The target is a VapC family toxin from a type II toxin-antitoxin system of Sphingomonas.

Target sequence: MILLDTNVVVWAGLDDPRLGGSARRLIDHAAGGQGLGMASITPWEMAMLVSKNRLTLGRPVVDWVRAFLARPGVEFVPLTPEIGMDAGSLPSTIHGDPSDRIIIATSRALGCPVLTGDGLILRYAQAGLLSAIDARR

Starting design, a three-helix minibinder: QPKYSVDSLLAAIIMLFAQNEEIDDEIFRALDQVLEAGGDIKKLAKKGAKIFSDVIPDEDKDKVIKMIEEAIKKASSEKQKELLEALLEAIKAQ

Predicted structure:
């Protein structure tokens, strides 16, 4: 499974050019094989961004998220107590954003890379905290 | 127990070769995780070669091949070398 961070879910769903060409090909490849994951925090984060006018989807966020989860190879990854505790217990060198901490902890628990455009998460991967792939390329 | 993790780690490795300017510990950590999950090195190499073919644009393929060759030179274990050499062979056979 390849875990998608929230921005990548949005970019892939909207066919946004910020999603890099290789990352788009990887999403298509993974959809037919090892699968794609949406973390449980992503629907919350998207709903919050829509409510704050920071994200425009052109339709209700509930319908948009359900449509994305219906795509071939896409699975919803639930937040477990173990994932929640790992996210809360990450070193203080990890920035405090709860959604990023949950994405990192989900990636660690499943042993799967996260596809992300977040420079901070990519730097954590270079340091060996998780496996990550740059979604912008 | 890492279900789908081998295929996904191979995807991460191929993307790291495409996106990085230098061979670093991140690539070798991912290789070690693939090797720890076990399996036939030739089958792993064929999966990696398929990812390379499906995912890497033609203009980047020579860079990825060069990065794999550099990783073979820097590999610290025989298993890392064996997987990387099999990967390179499978890529070139396509």
């Amino acid at each position: 499974m390849i875990l998608l961070d929230t921005n990548v879910v949005v970019w892939a769903g909207l066919d946004d050019p910020r999603l890099g060409g290789s990352a788009r090909r990887l999403i298509d490849h993974a959809a037919g094989g090892q699968g794609l994951g949406m973390a449980s925090i992503t629907p919350w984060e998207m709903a919050m961004l829509v409510s704050k006018n920071r994200l425009t989807l052109g339709r209700p966020v509930v319908d948009w998220v359900r449509a994305f989860l219906a795509r071939p190879g896409v699975e919803f990854v639930p937040l477990t107590p173990e994932i929640g505790m790992d996210a809360g217990s990450l070193p203080s060198t990890i920035h405090g954003d709860p959604s990023d901490r949950i994405i990192i902890a989900t990636s660690r628990a499943l042993g799967c890379p996260v596809l992300t455009g977040d420079g901070l998460i990519l730097r954590y991967a270079q340091a060996g905290l998780l496996s990550a792939i740059d979604a912008r390329r | 127990q890492p279900k789908y993790s081998v295929d996904s780690l191979l995807a991460a490795i191929i993307m790291l070769f495409a996106q990085n300017e230098e061979i670093d510990d991140e690539i070798f950590r991912a290789l070690d995780q693939v090797l720890e999950a076990g399996g036939d090195i030739k089958k792993l190499a064929k999966k990696g070669a398929k990812i390379f073919s499906d995912v890497i644009p033609d203009e980047d393929k020579d860079k990825v091949i060069k990065m794999i060759e550099e990783a073979i030179k820097k590999a610290s274990s025989e298993k890392q070398k064996e997987l990387l050499e099999a990967l390179l062979e499978a890529i070139k056979a396509q």

The site spans the target's N-terminus, the helix running through Ser22, Leu26 and His29, nearby Gln34, and C-terminal segments between Ala109 and Arg137. All structures and outcomes here are computed predictions, untested by experiment. Each trial makes substitutions in the binder and is compared with the baseline, the best design so far.

A30N changes an alanine in binder helix 2 that has no steady target contact. How should the variant rank against the baseline in predicted binding? Far below it. Asn30 makes no steady contact either. Binder Ile27 gains target Ser131, but binder Glu26 and Arg29 lose their contacts with target Gln126. The effect seems indirect, perhaps because asparagine suits a helix less well than alanine.

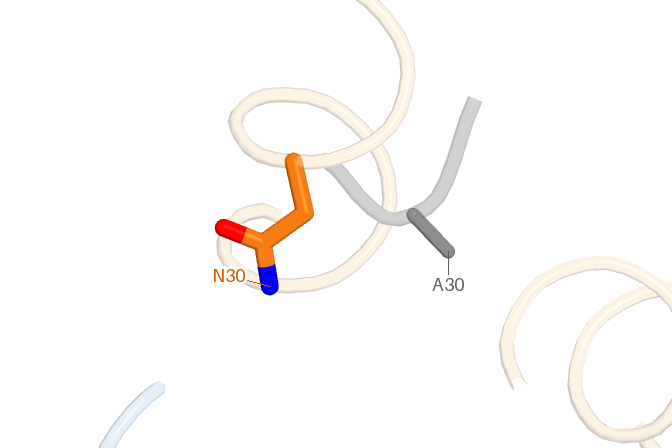
A30N with the old binder overlaid on the new pose, the old side chain gray and the new one orange; target residues, blue in close-ups, are too distant to be drawn. In every panel, a dashed line is a polar contact in that particular model; only those that persist from model to model count as bonds in the text.

Binder Ala11 grazes target Ile2, Leu26, Gln34 and Ile133, Leu16 has no steady partner, and Ile56 brushes target Arg25. Is predicted binding impaired by A11L+L16I+I56F? Yes, severely, and no reliable pose emerges. Leucine may overfill the space at position 11, but the substitutions cannot be separated here.

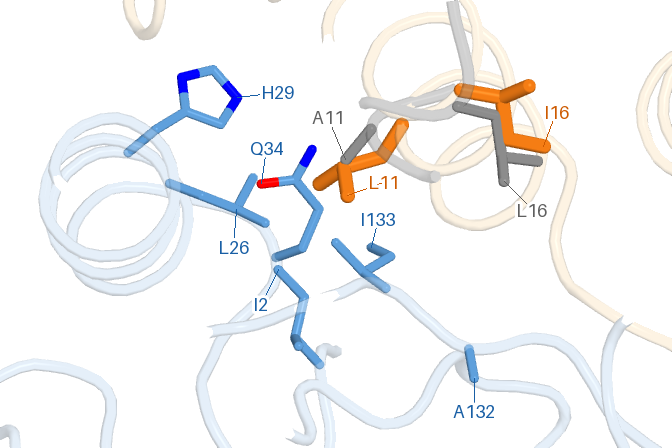
A11L+L16I with target Ile2, Leu26, His29, Gln34, Ala132 and Ile133.

Binder Tyr4 has no steady contact, Asp7 rests on target Gln34, and Gln19 hydrogen-bonds to target Arg137 and the Asp134 backbone. If Y4H+D7Q+Q19W were made, would you expect a stronger or weaker binder? Far weaker, by prediction, with no dependable placement on the target. Exchanging a hydrogen-bonding amide for a bulky indole at position 19 is a plausible, unproven cause.

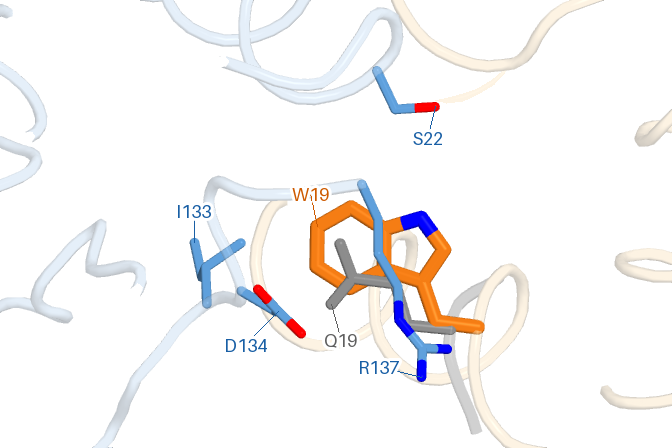
Q19W with target Ser22, Ile133, Asp134 and Arg137.

Binder Glu26 lies against target Gln126, Gln33 has no steady partner, and Pro57 skims target Ser22 and Arg25. What is the predicted verdict on E26Q+Q33R+P57A? Beneficial, and this becomes the baseline. Gln26 meets target Ala125 and hydrogen-bonds to the Ala132 backbone, while Arg33 and Ala57 make only glancing contacts. Binder Val55 gains a backbone hydrogen bond to target Arg25. A neutral amide may suit this spot better than a carboxylate, though the credit belongs to the whole set.

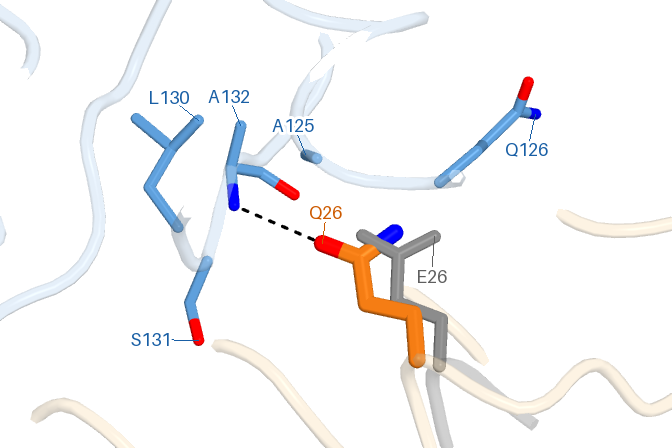
E26Q with target Ala125, Gln126, Leu130, Ser131 and Ala132.

Binder Ala11 grazes target Ile2, Leu26 and Gln34, Ile51 rests on target His29, and Arg29 lies on target Gly128 while hydrogen-bonding to the Ala125 and Gln126 backbone. Does A11I+R29E+I51V bring about stronger predicted binding? No, it weakens greatly. Ile11 presses on those same neighbors, Glu29 loses its contacts, and Val51 scarcely reaches His29. The pose shifts, and binder Ala12 leaves target Pro113 and Ile133. Bulk at position 11 may lever helix 1 away, and glutamate cannot donate arginine's hydrogen bonds.

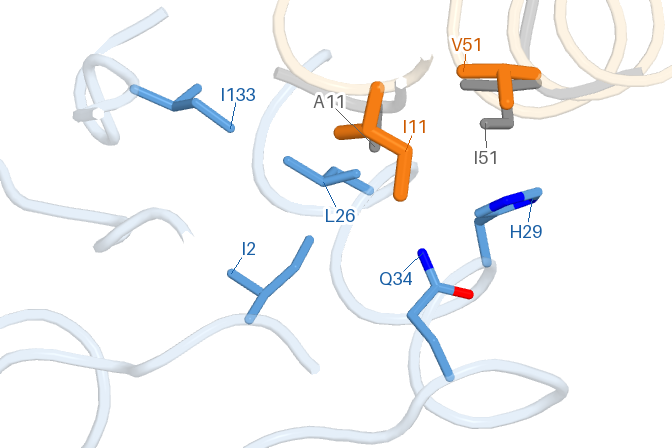
A11I+I51V with target Ile2, Leu26, His29, Gln34 and Ile133.

Binder Arg33 brushes target Ser131, Asp54 hydrogen-bonds to target His29, and Val55 sits against target Arg25, Leu26 and His29. Is the R33L+D54I+V55G variant a weaker or stronger predicted partner? Much weaker, it appears, with no trustworthy pose. Isoleucine lacks a polar side chain and glycine offers none to pack, so helix 3 probably loses its hold.

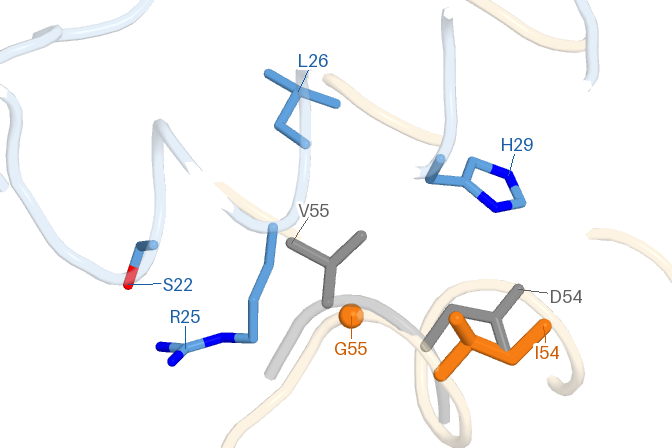
D54I+V55G with target Ser22, Arg25, Leu26 and His29.

L9N replaces a leucine in binder helix 1 that only grazes target Ser131. Where should it rank in predicted binding? Above the baseline, which it now replaces. Asn9 hydrogen-bonds to the backbone of target Gly111. This lone substitution suggests that the target loop offers a polar partner that leucine cannot use.

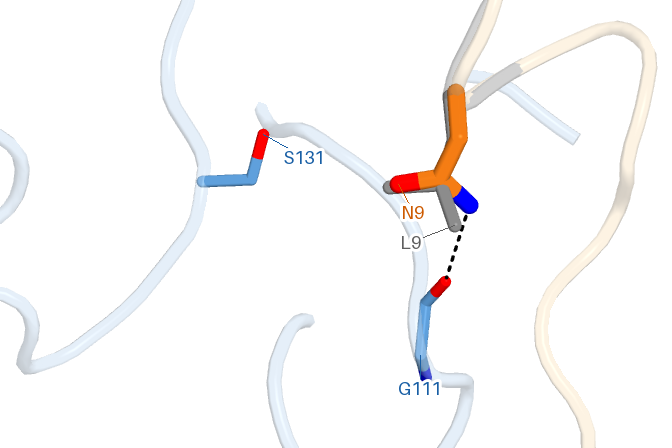
L9N with target Gly111 and Ser131.

Binder Tyr4 now rests on target Gly111 and Asp7 on target Gln34, while Ala18 has no steady contact. Is predicted binding impaired by Y4K+D7E+A18Y? No, it is preserved, and the baseline stays. Lys4 forms a salt bridge with target Glu75 and a backbone hydrogen bond with Met1, Glu7 keeps Gln34, and Tyr18 reaches target Ser22 and Arg137. Binder Val55 stops packing against target Arg25. The added contacts may be too exposed to contribute much.

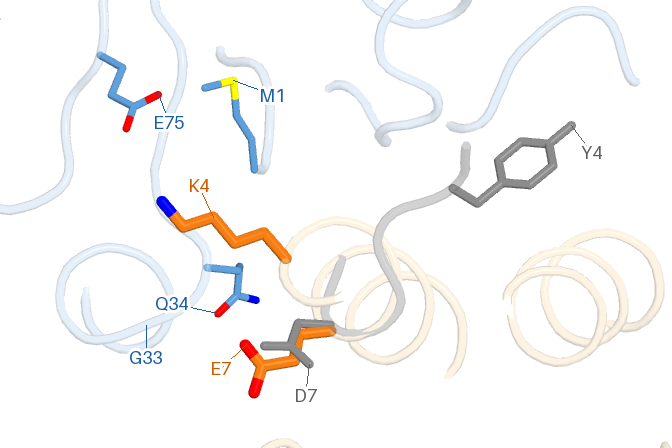
Y4K+D7E with target Met1, Gly33, Gln34 and Glu75, the old binder overlaid on the new pose.

Binder Ser8 hydrogen-bonds to the target Met1 backbone and lies against Pro113. If S8H were made, would you expect a stronger or weaker binder? Far weaker, the prediction says. Yet His8 keeps both interactions and adds packing against target Met1, Ile2 and Gln34. The contacts alone do not explain the loss; the ring may crowd a space that suits serine.

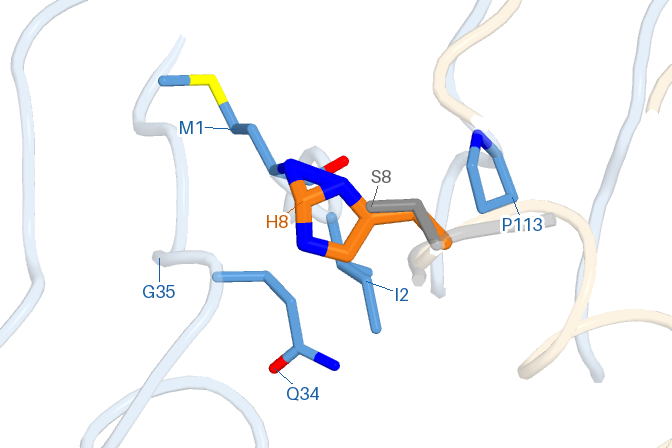
S8H with target Met1, Ile2, Gln34, Gly35 and Pro113.

Y4K by itself replaces the binder tyrosine resting on target Gly111. What is the predicted verdict? Neutral. Lys4 merely brushes target Met1 and Gln34, without the earlier salt bridge. Neither the ring nor that charge pair seems essential.

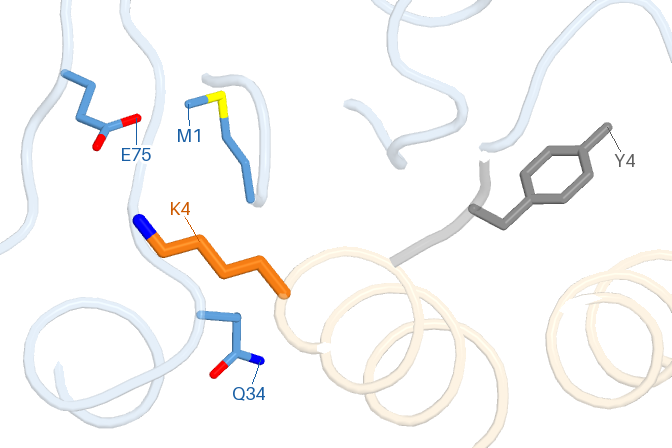
Y4K with target Met1, Gln34 and Glu75, the old binder overlaid on the new pose.

Binder Asp7 contacts target Gln34, Asn9 bonds to the target Gly111 backbone, and Ala57 skims target Ser22 and Arg25. Does D7E+N9S+A57D bring about stronger predicted binding? No, it roughly matches the baseline. Glu7 keeps Gln34, Ser9 has no steady contact, and Asp57 forms a salt bridge with Arg25. The bridge may offset the lost hydrogen bond, or removing leucine may have been the real benefit at position 9.

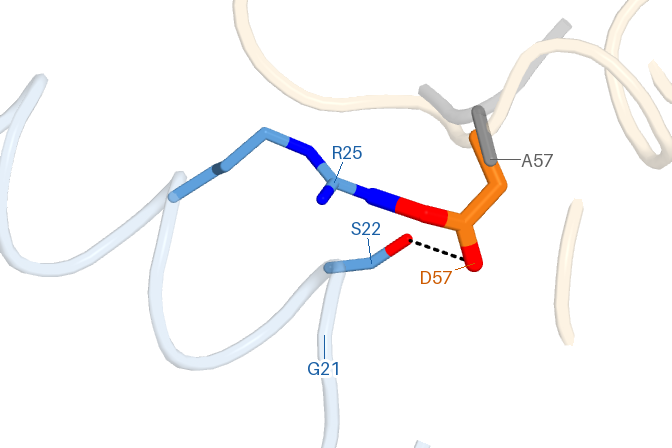
A57D with target Gly21, Ser22 and Arg25.

Binder Ser5 grazes target Met1, Gln34 and Gly111, Gln26 rests on target Ala125, and Arg29 bonds to the target Ala125 and Gln126 backbone. Is S5E+Q26Y+R29L a weaker or stronger predicted partner? Apparently neither. Glu5 hydrogen-bonds to the Met1 and Gly111 backbone, Tyr26 lies on Gln126, and Leu29 only skims target Gly128. Binder Arg33 gains a bond to the Gly128 backbone, and Asn9 one to target Ser131. Arg29 thus seems replaceable, perhaps because other contacts compensate.

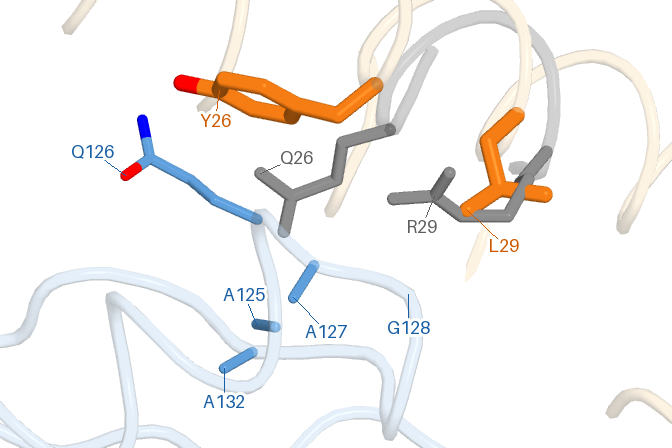
Q26Y+R29L with target Ala125, Gln126, Ala127, Gly128 and Ala132.

I56F changes a binder loop residue that brushes target Arg25. How should it rank in predicted binding? Level with the baseline. Phe56 reaches target Ser22, while binder Gln19 and Val55 lose packing against target Asp134 and His29, respectively. This tolerance points toward A11L or L16I as the earlier problem, although the baseline has since changed.

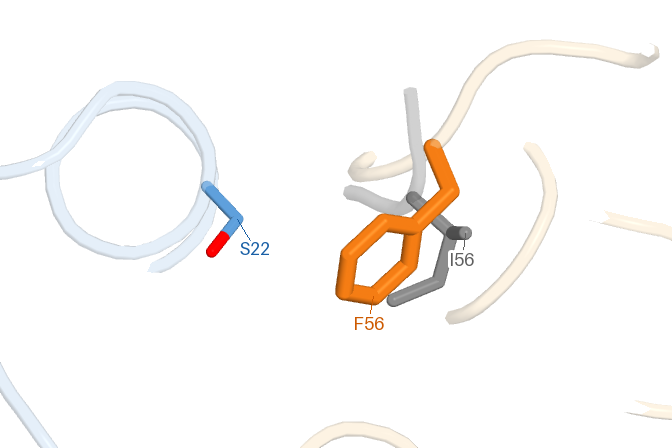
I56F with target Ser22.

Binder Met15 nestles among target Ser22, Leu26 and Ile133, Asp24 grazes target Gln126, and Ala57 skims target Ser22 and Arg25. Is predicted binding impaired by M15G+D24N+A57L? Yes, impaired. Leu57 rests on Arg25, but Gly15 and Asn24 make no steady contact. Binder Ser8 also stops packing against target Pro113, and Ala12 against Ile133. Vacating the hydrophobic patch probably loosens helix 1.

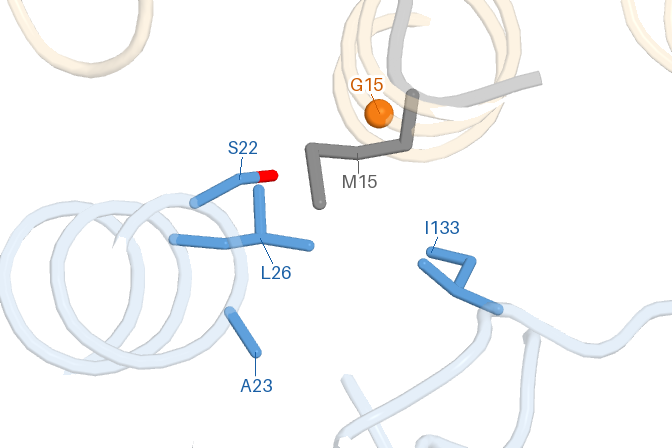
M15G with target Ser22, Ala23, Leu26 and Ile133.

Binder Ala11 grazes target Ile2, Leu26 and Gln34, Arg33 brushes target Leu130 and Ser131, and Asp54 bonds to target His29. If A11V+R33Q+D54S were made, would you expect a stronger or weaker binder? Weaker, as modelled. Val11 presses on Leu26, Gln33 has no steady partner, and Ser54 keeps the His29 bond. The binder's N-terminus finds new contacts, but its Asp7, Ser8 and Asn9 lose theirs with target Gln34, Met1 and Gly111. Again, bulk at position 11 may unseat helix 1.

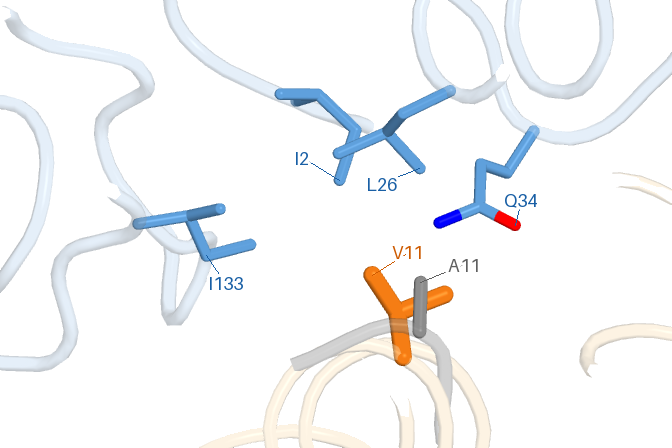
A11V with target Ile2, Leu26, Gln34 and Ile133.

Binder Ala11 lightly touches target Ile2, Leu26 and Gln34, Leu16 skims target Ala132, and Gln19 bonds to target Asp134 and Arg137. What is the predicted verdict on A11L+L16I+Q19L? Strongly detrimental, with no credible pose. Leucine cannot reproduce the side-chain hydrogen bonding of Gln19, but A11L+L16I has accompanied such a loss before and may suffice.

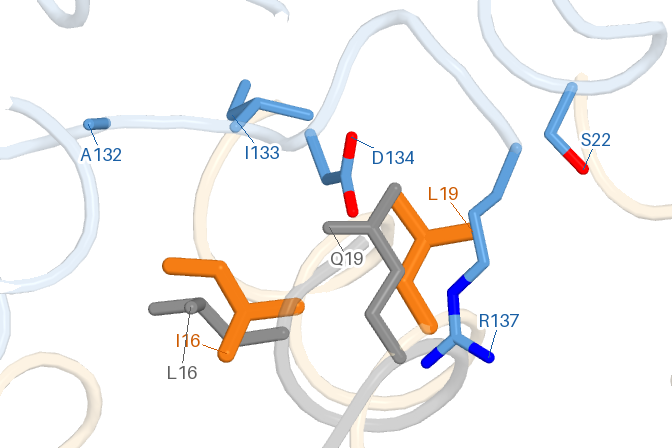
L16I+Q19L with target Ser22, Ala132, Ile133, Asp134 and Arg137.

Binder Pro2 rests on target Ala109, Gln26 on target Ala125, and Val55 on target Arg25, Leu26 and His29. Does P2A+Q26A+V55L bring about stronger predicted binding? No, it weakens. Neither alanine holds a contact. Leu55 keeps Leu26 and His29 but loses Arg25, including the backbone hydrogen bond, and binder Ile51 leaves His29. Valine's compact shape may fit better, though the alanines could share the blame.

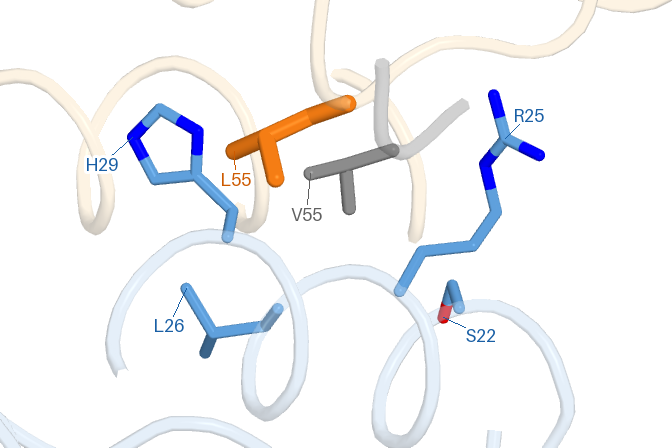
V55L with target Ser22, Arg25, Leu26 and His29.

Binder Met15 covers target Ser22, Leu26 and Ile133, Gln19 bonds to target Asp134 and Arg137, and Gln26 meets target Ala125. Is M15R+Q19D+Q26S a weaker or stronger predicted partner? Weaker, it appears. Arg15 bonds to the Asp134 backbone but gives up Leu26, Asp19 retains only packing against Arg137, and Ser26 scarcely touches target Gln126. Binder Arg29 also loses its bond to Ala125. Charged replacements seem poor stand-ins for methionine's hydrophobic packing and glutamine's amide.

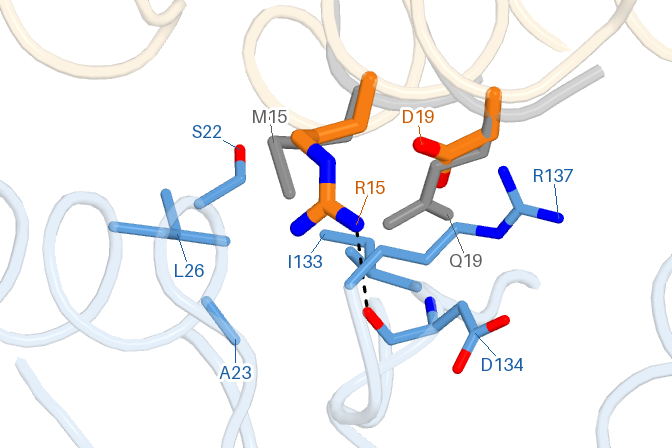
M15R+Q19D with target Ser22, Ala23, Leu26, Ile133, Asp134 and Arg137.

Binder Asn9 bonds to target Gly111, Lys46 has no steady partner, and Ala57 skims target Ser22 and Arg25. How should N9S+K46E+A57D rank in predicted binding? Level with the baseline. Ser9 and Glu46 make no steady contact, Asp57 again pairs with Arg25, and binder Val55 gains a backbone bond to Ser22. Gains and losses may cancel, and the charge at position 46 seems unimportant.

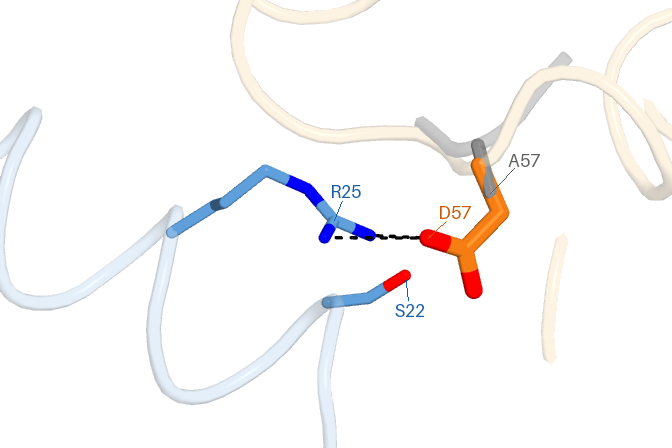
A57D with target Ser22 and Arg25.

The best design overall carries L9N+E26Q+Q33R+P57A. It has a confidently modelled interface and is predicted to bind far better than the starting design.

Final sequence: QPKYSVDSNLAAIIMLFAQNEEIDDQIFRALDRVLEAGGDIKKLAKKGAKIFSDVIADEDKDKVIKMIEEAIKKASSEKQKELLEALLEAIKAQ

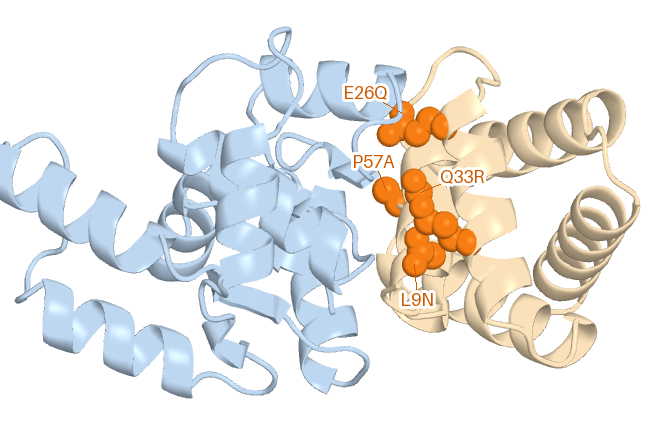
The final complex, with the target pale blue, the binder pale orange and side chains that differ from the start as orange spheres.

The predictions favor a closely seated binder helix 1: small residues at positions 8 and 11, hydrophobic Met15 against target Leu26 and Ile133, and the Gln19 amide at target Asp134 and Arg137. Binder position 9 does better with asparagine than leucine, and serine is tolerated alongside Asp57. In helix 2, they favor Ala30, with Gln26 and Arg29 near target Ala125 and Gln126, although tyrosine and leucine can stand in when accompanied by Glu5. In helix 3, they favor Ile51, a hydrogen-bonding residue at 54 and compact Val55 around target His29. Binder positions 4 and 56 are more forgiving.

The clearest substitutions to avoid are S8H and A30N, each costly alone. Evidence from combinations also argues against enlarging binder Ala11, replacing Met15 or Gln19, shrinking Gln26, and placing glutamate at 29 or glycine at 55. On this target, extra contacts do not reliably improve predicted binding, and preserving the close fit appears to matter more.